The target is an SRPBCC family protein from Actinomycetota: MDGYCESTLSTPSERISRPMPTPTRVHVTHRFVSPPEVVFAALSEHENLGPLFLAKIGRVRDGDTSRNGVGSTRSLKLGPLPAFEETTITSEPNSLIEYRITKGGPLRGHWGVQKFTPTTDGGTELDYTIGFDAPVPGLAAIVGKALTSSISKNLSSLAP

The starting binder is an 86-residue miniprotein: QNDDDDDDEAELLQVAFFLLYAASFLEEFNNGDGDIDDLLRIFRILKRFARRFLGKFRPDDEEHREIAALAIRFAREFSRRVEERQ

Structure prediction before any mutation:
């Protein structure tokens, strides 16, 4: 990084208007006995995630500077449907993963966020949110409920 | 192990995700952007999912009723569009 200077921007014309985030459709919390480095590694490994998403997972490419870091991309195949791709946009070690659908799929404005917080007993609290919209809001809600249920049931398979 | 619950959830997710594909495609097709080969492919998949879903349909489940209504509407709309193209 070229040492970009952080400045306090107080001028409204310099603030790029961010698009409104799409609705949160999934919000799961989970307490792991495992420490953050174990949990973060497990969630970063794309091929582990099939049970969470009820999908067959493939690896499309490694990240820009590390195998599972920023730029790393997985394909997701839900039964006979066309595969779509999700790319890691943020990877802060042991702390934060953010990702987006970057190719395919019918979801609009998709985002995923996984926050990892150490607990006082040496474990990890995961706070996992996924947002998206869709052309049929009722179906978006149904997809969100199915993912919430599957993620809640299957997170424990990734680490104690 | 409770594999039956996972299979049902996977199928619900697949059907819901597919109907979102169908809805997005109908928007593109109505705007003149869609390909007829994709229309036919989506229609075949929709018929297959509708057949399977009817076998597991629970009429007292609100989500099942919503999905069934949408699937019927989309199947009718796709069929009409296919007939118009022919």
């Amino acid at each position: 990084m070229d040492g970009y200077c952080e400045s306090t921007l107080s001028t409204p014309s310099e603030r790029i208007s961010r698009p409104m985030p799409t609705p949160t459709r999934v919000h799961v919390t989970h307490r792991f006995v495992s420490p953050p480095e174990v949990v973060f590694a497990a969630l970063s490994e794309h091929e582990n995630l099939g049970p969470l998403f009820l999908a067959k997972i493939g690896r499309v490419r490694d990240g820009d500077t590390s195998r599972n870091g920023v730029g790393s991309t997985r394909s997701l195949k839900l039964g006979p449907l066309p595969a779509f791709e999700e790319t890691t946009i943020t990877s802060e070690p042991n702390s934060l993963i953010e990702y987006r659908i970057t190719k395919g799929g019918p979801l609009r404005g998709h985002w995923g966020v996984q926050k990892f917080t150490p607990t006082t007993d040496g474990g990890t609290e995961l706070d996992y949110t996924i947002g998206f919209d869709a052309p049929v809001p009722g179906l978006a809600a149904i997809v969100g409920k199915a993912l919430t249920s599957s993620i809640s049931k299957n997170l424990s398979s990734l680490a104690p | 192990q409770n594999d039956d619950d996972d299979d049902d959830e996977a199928e619900l997710l697949q059907v819901a995700f597919f109907l979102l594909y169908a809805a997005s495609f109908l928007e593109e097709f109505n705007n003149g952007d869609g390909d007829i080969d994709d229309l036919l492919r989506i229609f075949r998949i929709l018929k297959r999912f509708a057949r399977r879903f009817l076998g597991k349909f629970r009429p007292d489940d609100e989500e099942h009723r919503e999905i069934a209504a949408l699937a019927i509407r989309f199947a009718r709309e796709f069929s009409r569009r296919v007939e118009e193209r022919q």

The site on the target is largely nonpolar. It includes a helix carrying L139, I142, V143, A146 and K153, and loops bearing L54, L78–P82, G105–R108 and A134–G138. The starting binder meets it mainly with helix 1, joined by parts of helices 2 and 3.

All structures and mutation effects here are computed predictions, with nothing measured. Each step is compared with the reference, the best design up to that point, which changes only when a variant outperforms it.

## Step 1

What does F17M do in the binder's helix 1?

It is expected to help, and becomes part of the reference. Methionine keeps phenylalanine's contacts with target L78, P106, L107 and V143 but gives up L81 and F84. A flexible nonpolar chain may fit this hollow more comfortably than a rigid ring.

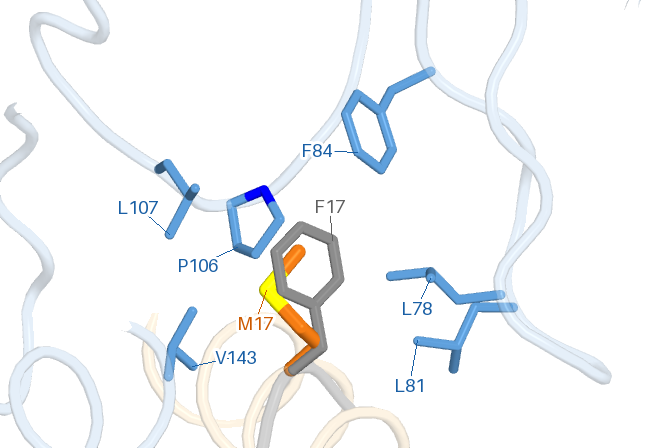
F17M among target L78, L81, F84, P106, L107 and V143, with the old side chain gray, the new one orange and target residues blue. The close-ups each come from a single predicted structure, whose polar contacts are dashed; the text counts only contacts that most of the models share.

## Step 2

How do L13F, A16G, L20V and L70M fare together?

Predicted binding is weaker. Binder F13 trades target L54 for L78 and L147, V20 gains L107 but loses P135 and V136, and M70 adds I142. Binder E63 loses its salt bridge to target K145. Glycine may also loosen helix 1, but no single cause can be isolated.

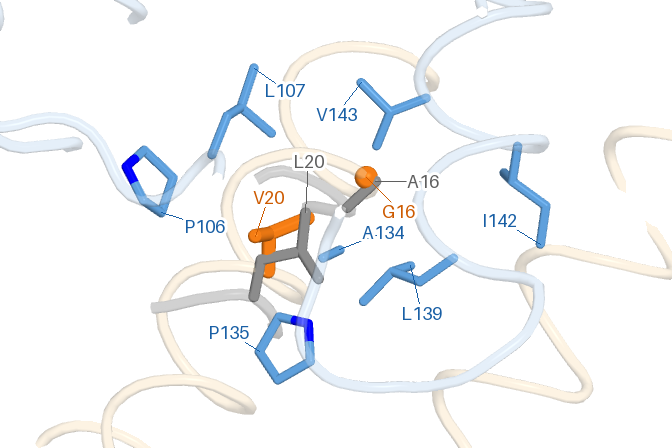
L20V and A16G near target P106, A134, L139 and V143.

## Step 3

What happens with L20D?

Predicted binding is far weaker. Aspartate still sits against target P106, A134, P135 and L139, and even hydrogen-bonds to the backbone of V136. That bond probably cannot repay the cost of burying a charge among nonpolar groups.

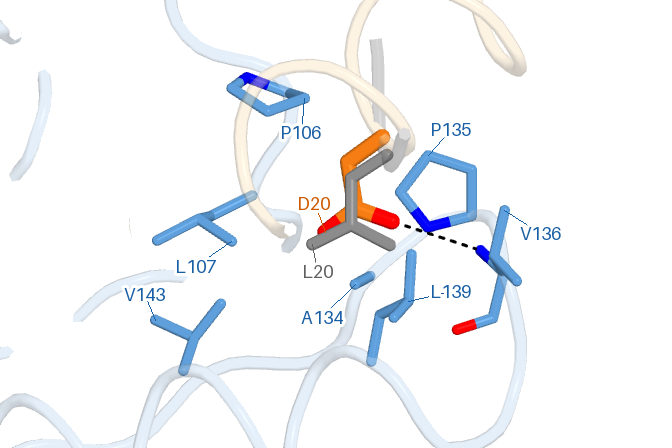
L20D with target P106, A134, P135, V136 and L139.

## Step 4

What comes of combining L13P, M17Y, Y21V and E63L?

The set is expected to hurt badly, and the binder cannot be placed reliably. The original residues touched target L54, L78, P106, I142 and their neighbors. Proline disrupts helices, making P13 one plausible culprit.

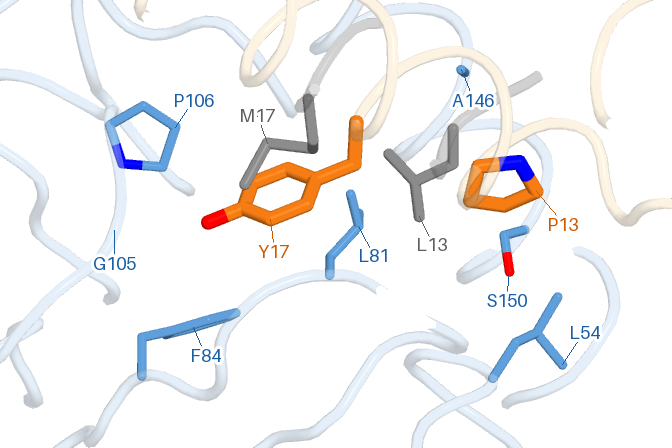
M17Y and L13P near target L54, F84, P106 and A146.

## Step 5

How about E9S, L12F, Y21A and E66S?

Predicted binding falls sharply, with no trustworthy arrangement of the complex. Serine cannot reproduce binder E9's salt bridge to target K153, and alanine lacks the ring that Y21 laid against target P82 and P106. Either could contribute, as could the other mutations.

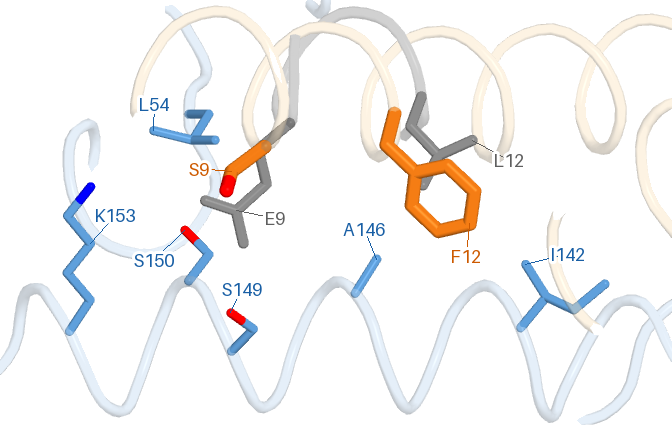
E9S and L12F beside target I142, A146, S149 and K153.

## Step 6

What is the effect of F18L?

Predicted binding is about the same, so the reference keeps F18. Both side chains rest against target L81, suggesting that this nonpolar contact does not require a ring.

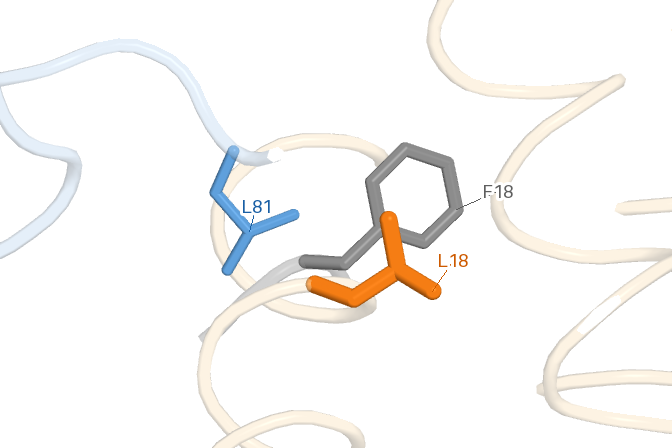
F18L next to target L81.

## Step 7

What does L19F do one position along?

It is expected to hurt. Phenylalanine touches target L139 just as leucine does, so the contacts do not explain the loss.

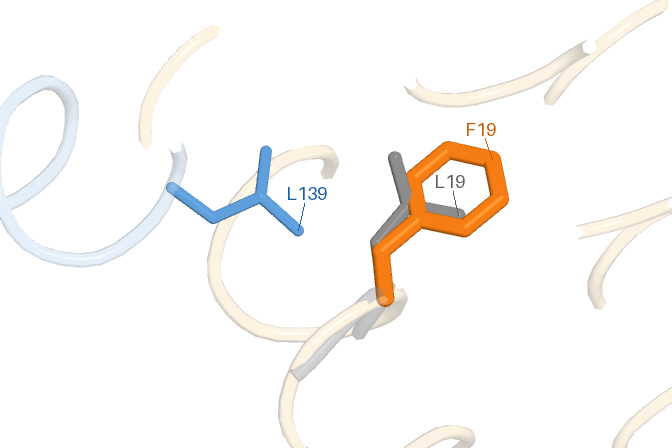
L19F next to target L139.

## Step 8

Where do A10Q, M17P, F18V and L70M lead?

They give much weaker predicted binding. Binder P17 touches only target L81, abandoning L78, P106, L107 and V143, while Q10 merely grazes L54. V18 keeps L81, and M70 adds G138 and I142. The vacated hollow and a proline within helix 1 are likely causes, though neither is tested alone.

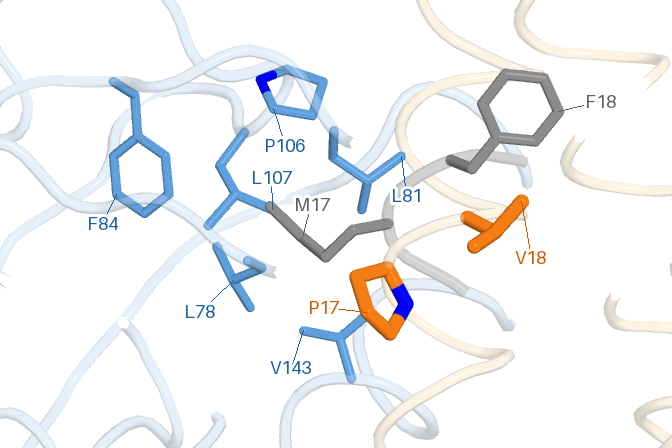
M17P and F18V with target L78, L81, P106, L107 and V143.

## Step 9

What follows from E9I, A16W, L19W and E27L?

A large loss of binding is predicted, and the binder's position becomes uncertain. Removing the glutamates forfeits salt bridges to target K153 and R108. Tryptophan may also be too bulky where binder A16 lay close to target L139, I142 and V143.

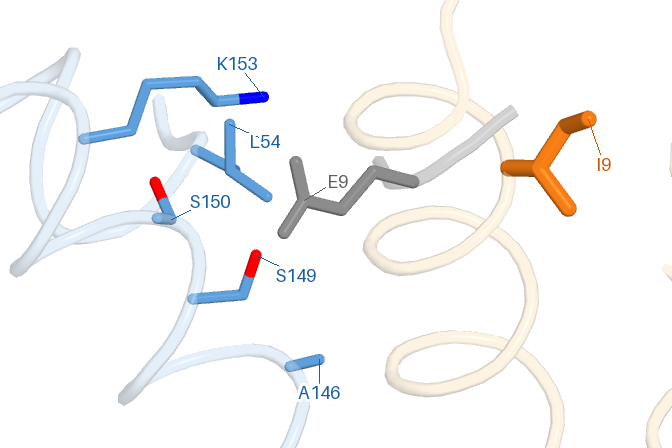
E9I, overlaid on the reference's pose, near target A146, S149 and K153.

## Step 10

What does Y21L do by itself?

Predicted binding weakens. Leucine retains target P82 and P106 but loses tyrosine's contact with G105, including a hydrogen bond to its backbone. The ring's reach, its hydroxyl or both seem useful here.

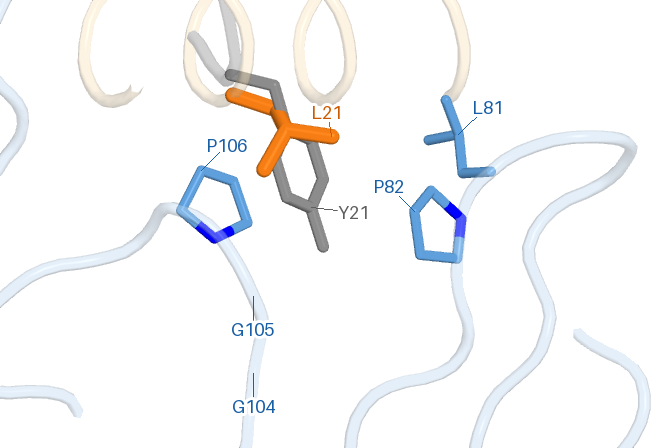
Y21L beside target P82, G105 and P106.

## Step 11

How does the binder respond to E9M, L20F, E63S and E66K?

These mutations are expected to hurt greatly, leaving no dependable model of the complex. The partners for target K153 and K145 are removed, and binder F20 may crowd the space between target P106, A134 and L139. Their separate effects are unknown.

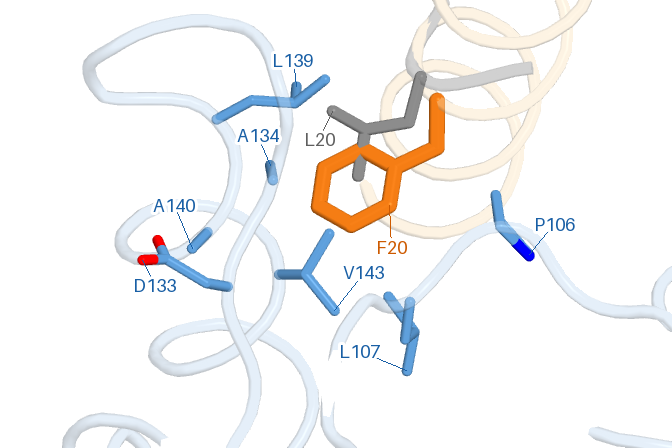
L20F among target P106, L107, A134, L139 and V143.

## Step 12

What does L13I change?

Predicted binding hardly moves, and the reference keeps L13. Isoleucine holds on to target A146 and exchanges L54 and V143 for L147. This patch appears to accept more than one nonpolar shape.

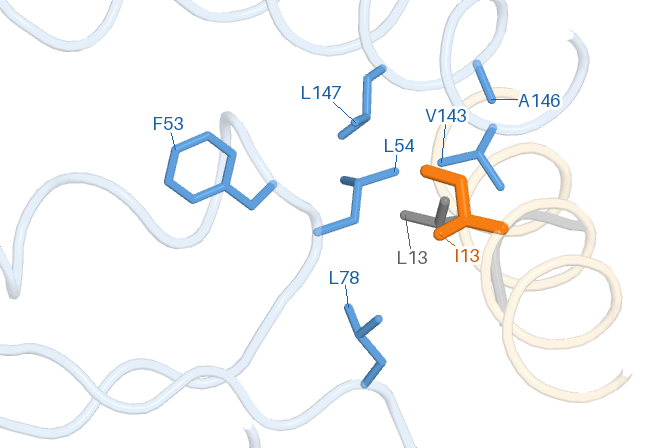
L13I with target L54, V143, A146 and L147.

## Step 13

How does Y21M fare?

It is expected to hurt. Like leucine, methionine meets target P82 and P106 but misses G105 and the backbone hydrogen bond. Flexibility apparently does not make up for tyrosine's flat ring and polar tip.

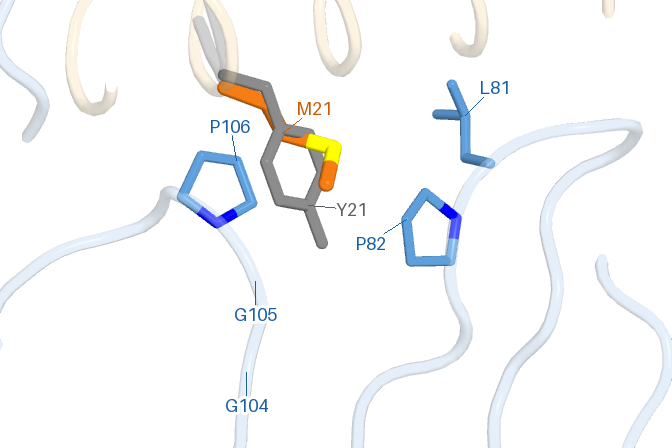
Y21M beside target P82, G105 and P106.

## Step 14

What is the result of L20K?

Predicted binding is much weaker, and no reliable placement emerges. Leucine was nestled among target P106, A134, V136 and L139. Since aspartate also fares badly, this pocket probably disfavors charge of either sign.

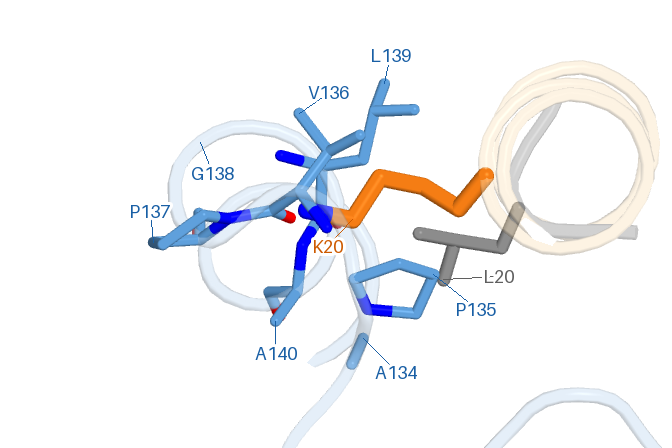
L20K, overlaid on the reference's pose, near target A134, P135, V136 and L139.

## Step 15

What does L70H do in the binder's helix 3?

Predicted binding is stronger, and H70 joins M17 in the reference. Histidine keeps target L139 and adds V136, while binder E66 regains contact with target G138. A flat, partly polar ring may suit this loop, where nonpolar side chains lie beside exposed backbone.

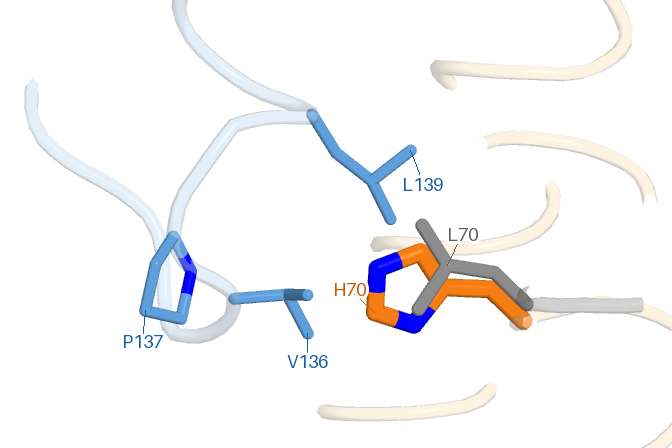
L70H with target V136, P137 and L139.

## Step 16

What do E9V, L13F, L20I and S24N do together?

They are expected to help, and all enter the reference. Binder V9 lies against target A146 and S149, giving up the K153 salt bridge. F13 adds target L78 to leucine's contacts, and I20 keeps P106, A134 and L139. N24 hydrogen-bonds to target R108 and the backbone of P106, which serine only brushed.

The credit cannot be divided. L13F also appears in the weaker design of step 2, so its companions matter. Binder Y21 loses its bond to target G105 here, suggesting that the bond is not essential.

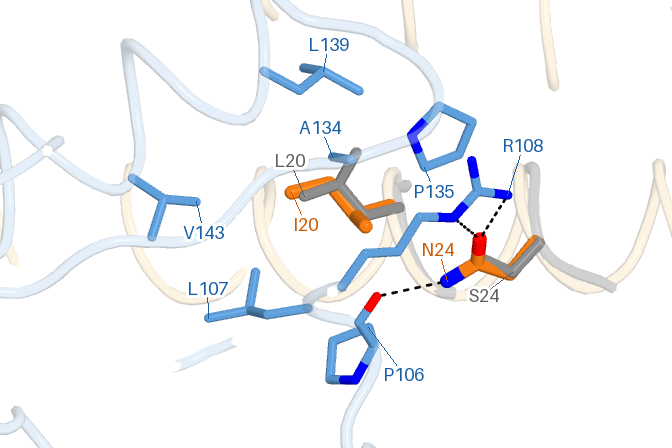
L20I and S24N near target P106, R108, A134, P135 and L139.

## Step 17

What is the effect of E28R, E63A, E66T and A69R?

Predicted binding strengthens, and the reference takes on the whole set. Binder A63 keeps target I142 but loses the K145 salt bridge, while T66 keeps G138 and I142. Neither arginine touches the target consistently. Elsewhere, binder H70 gains a hydrogen bond to the backbone of target P137 and F74 meets V136, although N24 loses its bond to R108. Smaller side chains may let helix 3 settle against the loop, but no mutation is isolated.

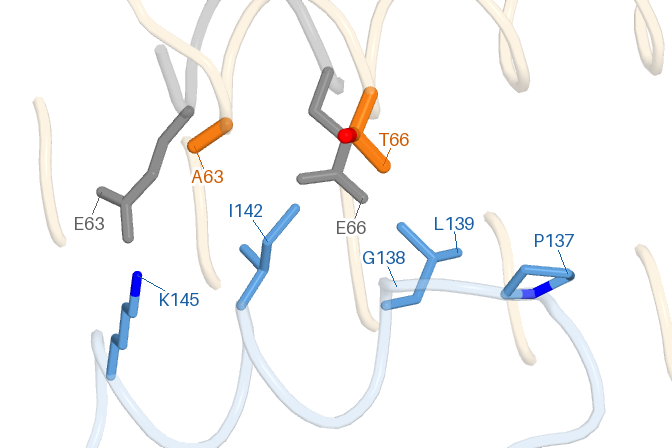
E66T and E63A beside target G138, I142 and K145.

## What this target wants

The best design overall comes from step 17, with a confidently modelled interface and far stronger predicted binding than the start: QNDDDDDDVAELFQVAMFLIYAANFLERFNNGDGDIDDLLRIFRILKRFARRFLGKFRPDDEAHRTIARHAIRFAREFSRRVEERQ

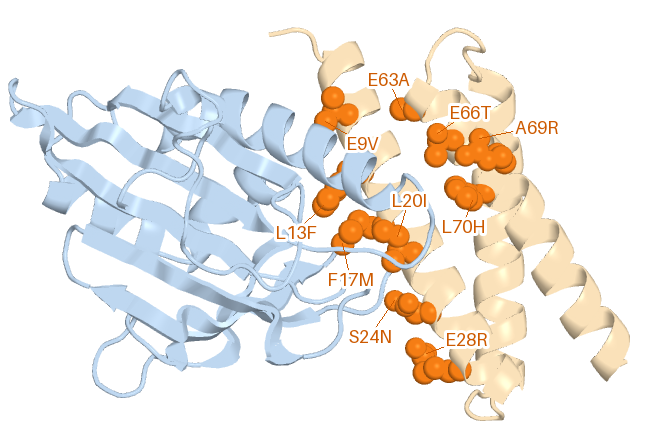
The final complex, with the target pale blue, the binder pale orange and side chains that differ from the start as orange spheres.

The predictions favor a nonpolar face on binder helix 1. Position 13 accepts leucine, isoleucine or, in suitable company, phenylalanine against target A146 and its neighbors. Position 17 prefers methionine to phenylalanine between target L78, P106 and V143. Position 20 suits leucine or isoleucine beside target A134 and L139. Leucine outperforms phenylalanine at 19, either serves at 18, and tyrosine beats leucine and methionine at 21, beside target P82.

Around this core, the predictions favor histidine at binder position 70, against target V136 and L139. The best design also has N24 bonding to the target's backbone at P106, and small residues at 63 and 66 beside target I142, though these are supported only in combination. The salt bridges from binder E9 and E63 appear dispensable, and binder D6 pairs with target K153 in the final model.

The clearest thing to avoid is a charge at position 20. Prolines within helix 1, tryptophans at 16 and 19, and glycine at 16 also look unfavorable, although they appear only alongside other mutations.